Substitutions in a nanobody directed at a bacterial zinc-binding protein

The target was a bacterial zinc-binding protein, or possibly one domain of it, with the sequence: MKPLIYSCSGCSSAAQMANYIAIQIDRKEIADMSCIAGVGGNVKKLVNTAKAGRKIIVIDGCPLACSKACLAHHSIEPDLHFELTVYGVKKQNHVDYNKEQADDLLQIIIEKMEAHNLSPLLNNTEKYETGY

The site comprised helical side chains, both nonpolar and charged, together with a neighbouring strand and loop residues. The binder was a nanobody (VHH) with the starting sequence: DVQLVESGGGLVQPGGSLRLSCVASGFTFSIYPMGWVRQAPGKGLEWVSYISPLGATRYADSVEGRFAISRDNAKNTLYLQMNRLKPEDTAVYYCAKEYGGNFDPDNLGKLIAGQGTQVTVSS

Predicted starting complex, target first:
């Protein structure tokens, strides 16, 4: 079963980058993106999704780690947590993130998920059989 | 298994310099933030510095401007250049790998560390 991924959804460039990376991981079918706002808002269905025993990846845009905090409020620890300023991302308001930096970090995050056995694609040779 | 092997410690006079090295194995070094923590005699662990996979660096206030962290991803090696050493820098220095995606200065219990190398700054 694919892991869940949650991203920070704040207004800063770093938060927007976290959201972009989570979306790309979902679109690549590596994880299912779920709604952090529902977890933070105690929406029963979305809290239950987070508690259902799936592996959890969290990407936050700054040291405040709001997405991790939302999960921690429900006694949930992510299996992997990325805080993008640790990776050299500059948090800026009122500007867009650097797309090339985001794509570099996307690749690092995917590789780290693979190294932690959190990618459904890691050990499935059938997935690569067609080569298309 | 993760292995981190520190070297380069020793006895040095105040104002002197040392360069620490850490050879890593058992994991994909190039995708992890790496860092240094230290433990002075009778004290807890203190975060010193970290470096991201792409080279972004951070330092504790007590060492900023004096210490320089670097990495060589091709050699799986982490370095700490320590300049203008002071007696308060005396400690066992540990190479550390984060666990779970972050190098978190506020939660050092989540780090994997090597055996350490002793640095003694004394006149």
């Amino acid at each position: 079963m694919k892991p869940l991924i949650y991203s920070c959804s704040g207004c800063s460039s770093a938060a927007q980058m976290a959201n972009y990376i989570a979306i790309q991981i979902d679109r690549k079918e590596i994880a299912d993106m779920s709604c952090i706002a529902g977890v933070g808002g105690n929406v029963k269905k979305l809290v239950n999704t987070a508690k259902a025993g799936r592996k959890i990846i969290v990407i936050d845009g700054c040291p405040l780690a709001c997405s991790k905090a939302c999960l921690a409020h429900h006694s949930i620890e992510p299996d992997l947590h990325f805080e993008l300023t640790v990776y050299g991302v500059k948090k800026q308001n009122h500007v867009d993130y650097n797309k090339e930096q985001a794509d570099d970090l996307l690749q690092i995050i995917i590789e780290k998920m693979e190294a932690h056995n959190l990618s459904p694609l890691l050990n499935n040779t059938e997935k690569y059989e067609t080569g298309y | 298994d993760v292995q981190l092997v520190e070297s380069g410690g020793g006895l040095v006079q105040p104002g002197g310099s040392l360069r620490l090295s850490c050879v890593a194995s058992g994991f994909t070094f190039s995708i992890y933030p790496m860092g240094w923590v230290r433990q002075a005699p009778g004290k807890g662990l203190e975060w010193v510095s970290y470096i991201s996979p792409l080279g972004a660096t951070r330092y504790a206030d007590s060492v900023e401007g004096r210490f320089a962290i670097s990495r060589d991803n091709a050699k799986n090696t982490l370095y700490l250049q320590m300049n203008r050493l002071k007696p308060e820098d005396t400690a066992v220095y540990y190479c550390a790998k984060e666990y779970g995606g972050n190098f978190d200065p506020d939660n050092l219990g989540k780090l994997i560390a090597g055996q350490g190398t002793q640095v003694t700054v004394s006149s």

Residues are numbered sequentially along each chain, not by an antibody convention. Initially, binder P33, Y50, S52, P53 and L54 covered a patch formed by target V86, Y87 and I108. Binder I31 lay against target E111 and K112, and this lysine also met binder Y32 and formed a salt bridge with binder E98. Binder G100, G101 and N102 supplied hydrogen bonds to target H81, E83 and Y87.

All structures and effects described here were computed, not measured experimentally. Each variant was made from and compared with the best design at that point, termed the parent.

1. The substitution I31→F greatly reduced predicted binding. Isoleucine had rested against target E111 and K112, whereas the variant could not be placed reliably on the target. The rigid aromatic ring may have been too large for the space beside this helix.

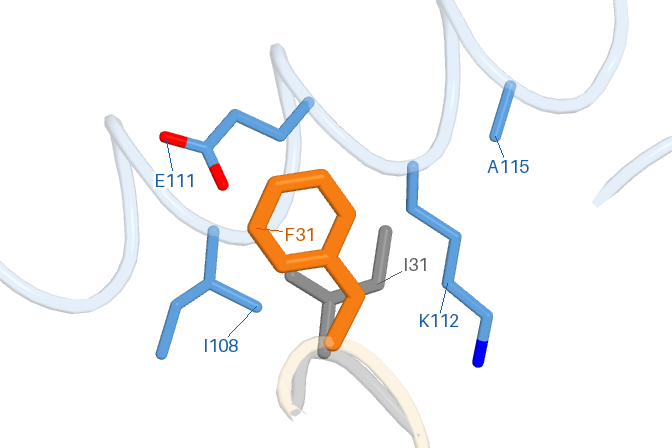
I31→F laid onto the parent's pose near target I108, E111, K112 and A115, with the old side chain gray, the new one orange and target residues blue. Only one of the repeated predictions is pictured each time, with dashes for its possible hydrogen bonds; only those that persist from model to model count as bonds in the text.

2. With G100→L, predicted binding was essentially unchanged, and the starting design remained the parent. The main-chain hydrogen bond between glycine and target H81 gave way to a marginal contact, and binder N102 no longer lay against target E83. The contacts did not reveal why these losses were tolerated.

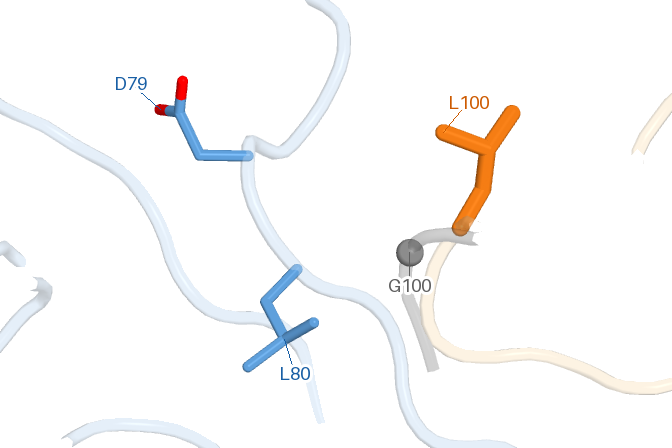
G100→L with target D79 and L80.

3. Predicted affinity increased with S30→R, and this variant became the parent. Serine had made no persistent contact, but arginine formed a salt bridge with target E111. Its length and positive charge probably allowed it to engage an acidic group that serine could not reach.

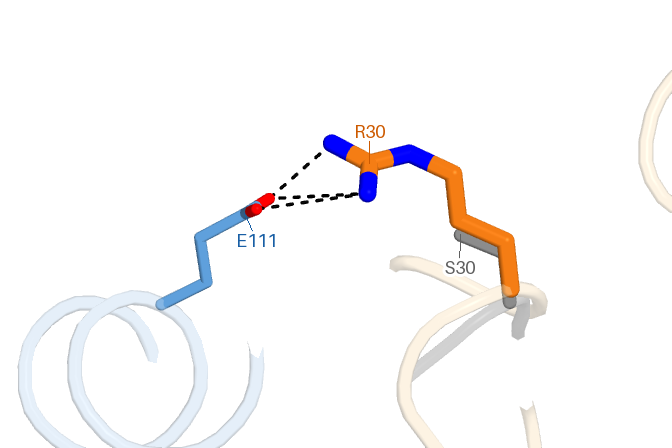
S30→R beside target E111.

4. The L54→I variant was expected to be a weaker binder and was discarded. Leucine had contacted target I108, while isoleucine met target Y87 instead. Since the two are equal in size and similarly hydrophobic, shape was the likely cause, with branching nearer the backbone drawing the side chain away from I108.

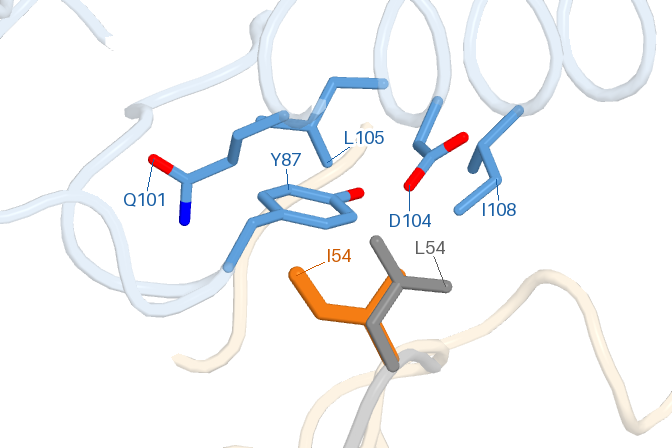
L54→I among target Y87, Q101, D104, L105 and I108.

5. The charge reversal E98→K made the nanobody far less likely to bind, by the model. Glutamate had paired with target K112, and no dependable complex emerged with lysine in its place. An attraction had presumably been exchanged for repulsion between like charges.

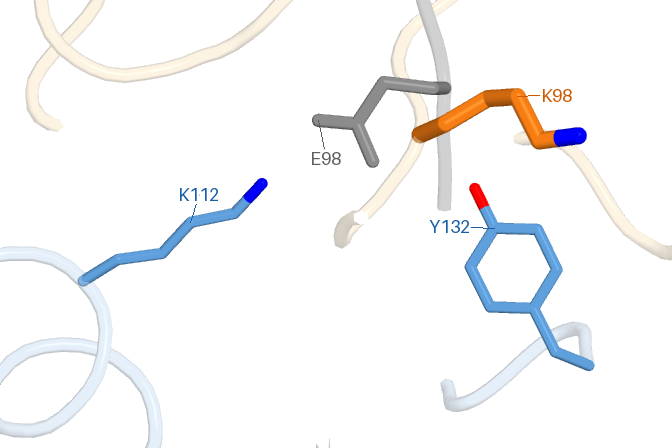
E98→K with target K112 and Y132.

6. G101→F left predicted affinity about where it was and was not retained. The backbone hydrogen bond to target Y87 was replaced by contacts with target P78 and H81. Binder I31 gained target I108 as binder L54 lost it, while binder N102 reached target V86 but gave up F82 and its bond to the H81 backbone. These gains and losses appeared to cancel.

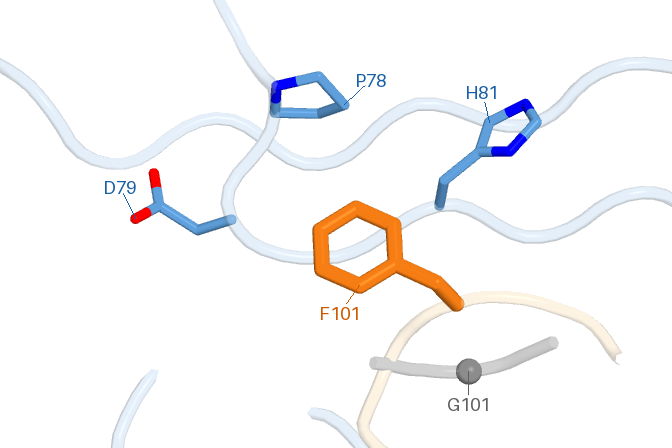
G101→F near target P78, D79 and H81, with the parent laid onto the variant's pose.

7. After L54→D, predicted affinity decreased sharply. The parent's leucine had leaned on target I108, but the variant had no credible bound arrangement. Aspartate is costly to remove from water and probably suited this nonpolar surface poorly, with nearby target D104 perhaps adding repulsion.

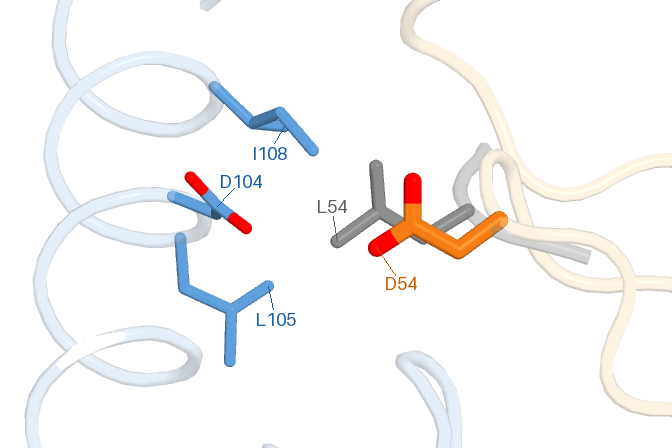
L54→D with target D104, L105 and I108.

8. The double variant I31→L/P53→N was expected to be a much weaker binder. In the parent, I31 had contacted target E111 and K112, and P53 target Y87 and I108; the variant's placement was uncertain. Altered branching at position 31 or the loss of a rigid, nonpolar ring at 53 could have been responsible, but the effects could not be separated.

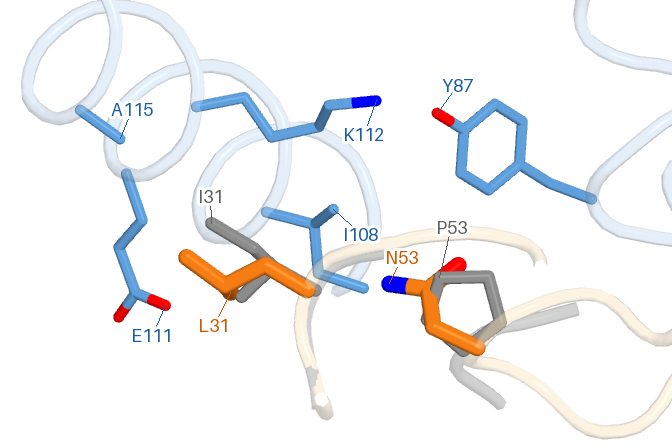
I31→L/P53→N with target Y87, I108, E111, K112 and A115.

9. Predicted binding was strongly reduced by I31→H. No trustworthy interface replaced the one in which isoleucine met target E111 and K112. Together with the phenylalanine variant, this suggested that flat rings, whether polar or not, fitted poorly against the aliphatic stems of those residues.

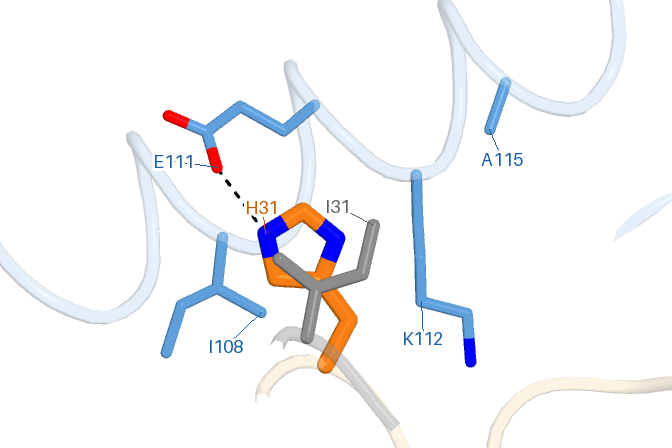
I31→H near target I108, E111, K112 and A115.

10. R30→D caused a large decrease in predicted affinity. In place of the salt bridge to target E111, aspartate paired with target K112 and hydrogen-bonded to H116. The nanobody shifted, losing the hydrogen bonds from its Y32, G100 and G101 to target H116, H81 and Y87, respectively. A locally reasonable charge pair thus seemed to come at the expense of the wider interface.

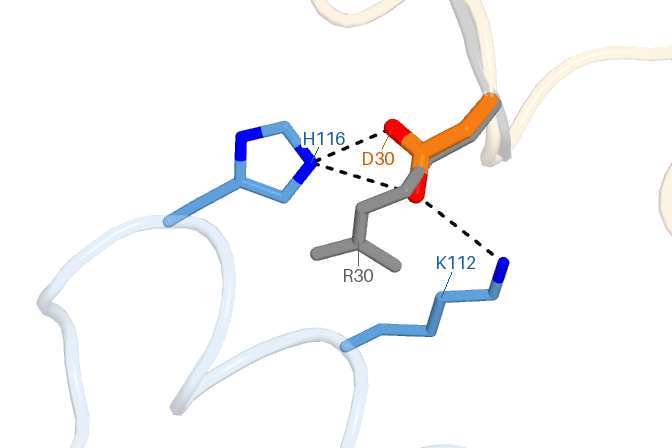
R30→D near target K112 and H116, with the parent laid onto the variant's pose.

11. With A56→G, the model rated the nanobody less likely to bind. Alanine had only grazed target Y87 and G88, and glycine kept no lasting contact. So small a loss hardly explained the result, although the greater flexibility of glycine may have loosened the binder loop.

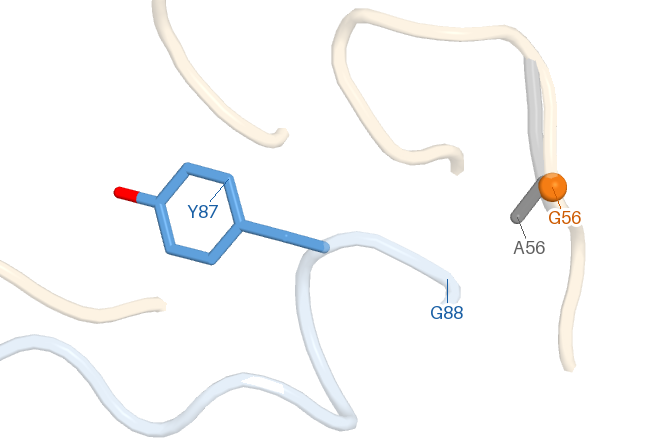
A56→G beside target Y87 and G88.

12. Y50→L made no appreciable difference to predicted binding, so the parent still carried only S30→R. Both side chains rested on target V86, suggesting that this contact called for nonpolar surface more than for an aromatic ring or a hydroxyl group.

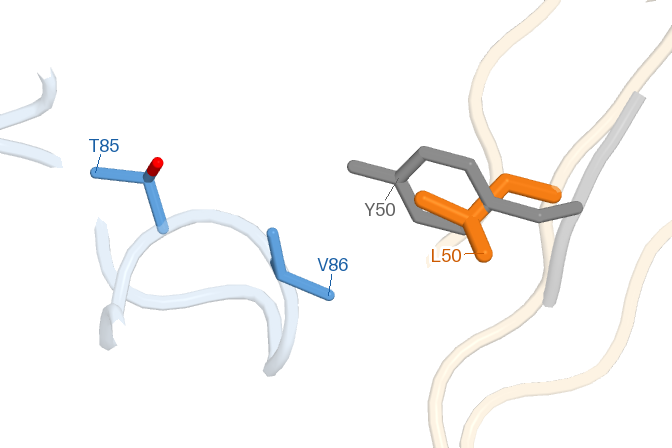
Y50→L with target T85 and V86.

13. The pair P33→I/L54→F improved predicted binding, and both substitutions were carried forward. I33 kept proline's contacts with target V86 and Y87, while F54 extended beyond I108 to target D104 and L105. Binder I31 gained contact with target I108 and a backbone hydrogen bond to K112, and binder Y32 exchanged its hydrogen bond to target H116 for packing. Broader coverage of the helix by the phenyl ring was a plausible explanation, but neither substitution was tested alone.

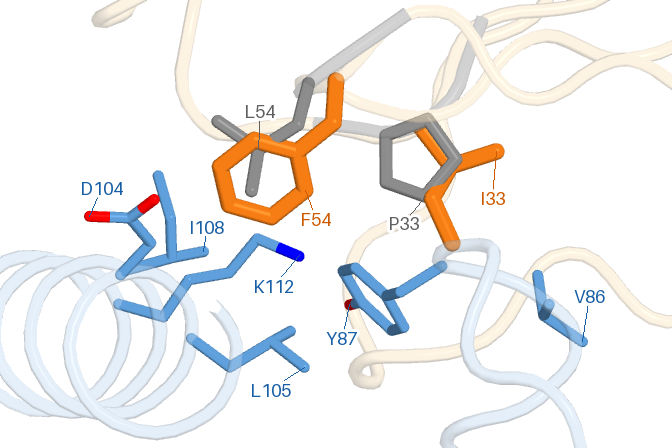
P33→I/L54→F with target V86, Y87, D104, L105, I108 and K112.

14. The Y50→M variant was expected to bind about as well as its parent and was not kept. Methionine only brushed target V86, and binder I33 and N102 lost contact with target V86 and F82, respectively. Binder R58 may have compensated by settling on V86 and hydrogen-bonding to target T85. Binder Y32 also returned from packing against target H116 to hydrogen-bonding with it.

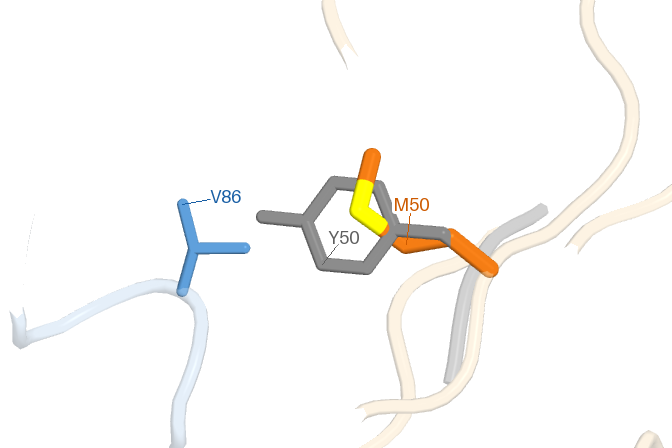
Y50→M beside target V86.

15. Predicted affinity fell steeply with S52→Q. Serine had lain against target Y87 and hydrogen-bonded to its backbone. Glutamine touched both V86 and Y87 but bonded to the V86 backbone instead; meanwhile binder I33 lost V86, and binder Y32 switched to a hydrogen bond with target H116. Despite its new contacts, the longer side chain may have crowded a closely fitted region.

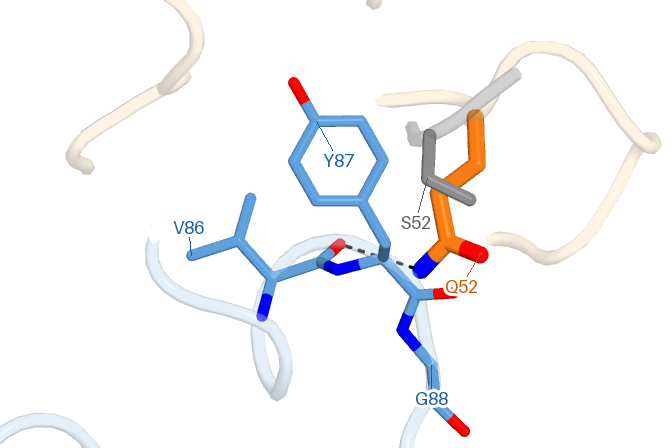
S52→Q with target V86, Y87 and G88.

16. By the model, I33→Y/E98→S was far less likely to bind. The parent's I33 had covered target V86 and Y87, and its E98 had paired with target K112, but the variant found no well-defined position. Removal of the acidic partner was consistent with the outcome of E98→K, although the bulk of tyrosine could equally have contributed.

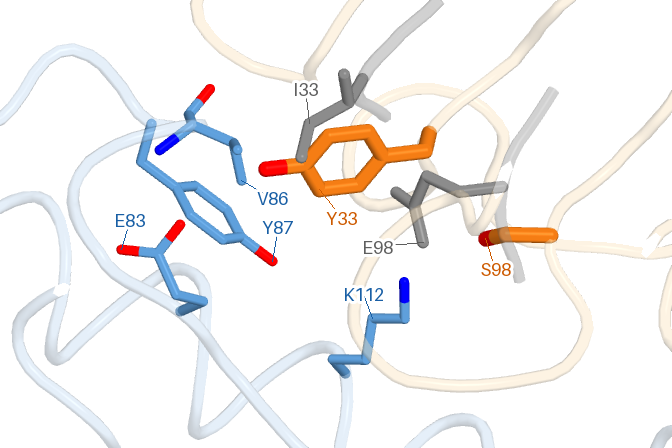
I33→Y/E98→S with target E83, V86, Y87 and K112.

17. S52→T reduced predicted binding. Threonine stayed against target Y87 but, despite retaining a hydroxyl group, did not reproduce the hydrogen bond to its backbone. Binder I33 again lost target V86. As with glutamine, the result suggested little room for anything larger than serine.

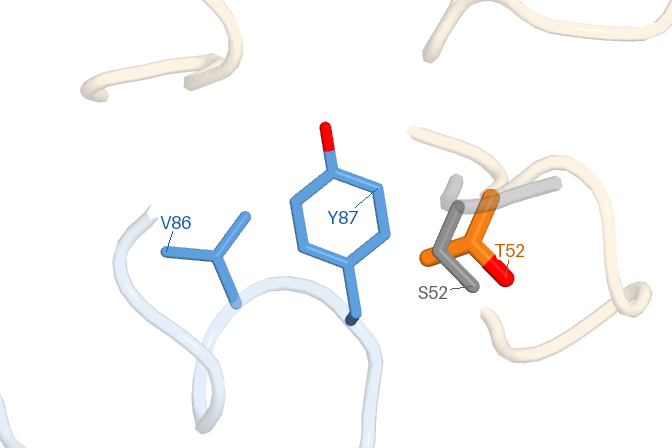
S52→T beside target V86 and Y87.

18. The G100→T variant was expected to be a stronger binder and replaced the parent. Threonine preserved the main-chain hydrogen bond with target H81, and binder Y32 moved from packing against target H116 to hydrogen-bonding with it. No new contact at position 100 accounted for the gain. Threonine may have stiffened the loop while keeping the backbone pairing that leucine had lost.

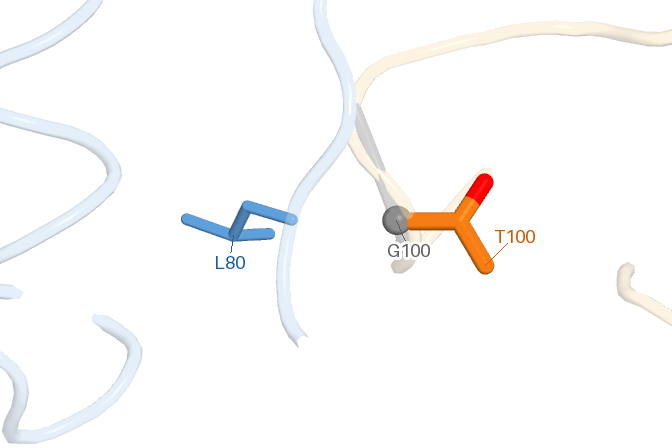
G100→T with target L80.

The best design overall was S30→R/P33→I/L54→F/G100→T, whose predicted binding was greatly improved over the start. Its sequence was: DVQLVESGGGLVQPGGSLRLSCVASGFTFRIYIMGWVRQAPGKGLEWVSYISPFGATRYADSVEGRFAISRDNAKNTLYLQMNRLKPEDTAVYYCAKEYTGNFDPDNLGKLIAGQGTQVTVSS

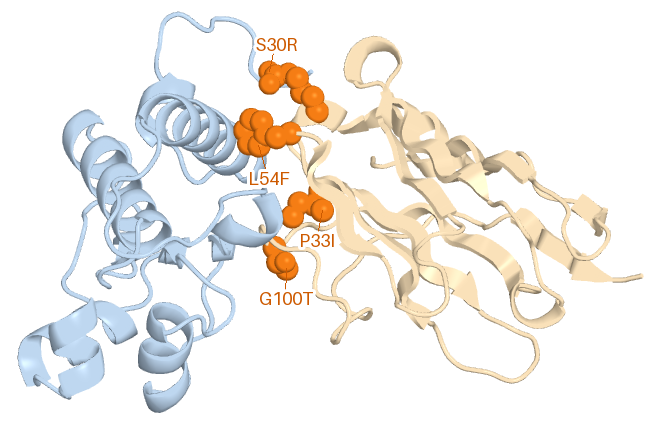
The final complex, with the target pale blue, the binder pale orange and side chains that differ from the start as orange spheres.

In this confidently modelled complex, a nonpolar patch was flanked by charge pairs and hydrogen bonds. Over target V86, Y87, L105 and I108, the predictions favored hydrophobic binder residues, with I33 and F54 supported as a pair and P53 retained beside them. Binder position 52 did best with a small serine and position 56 with alanine, whereas position 50 accepted tyrosine, leucine or methionine. Along the charged part of the helix, they favored binder R30 opposite target E111, binder E98 opposite target K112, and isoleucine at 31 against the stems of both target residues.

At the target strand, the predictions favored threonine at binder position 100, its backbone paired with H81, alongside hydrogen bonds from binder N102 to H81 and E83. Binder Y32 engaged target K112 and H116, and binder K110 formed a salt bridge with target E77, although these two positions, like N102, were never varied. The changes to avoid, by the model, were reversed charges at binder positions 30 and 98, aromatic rings at 31, larger residues at 52, aspartate or isoleucine at 54, and glycine at 56.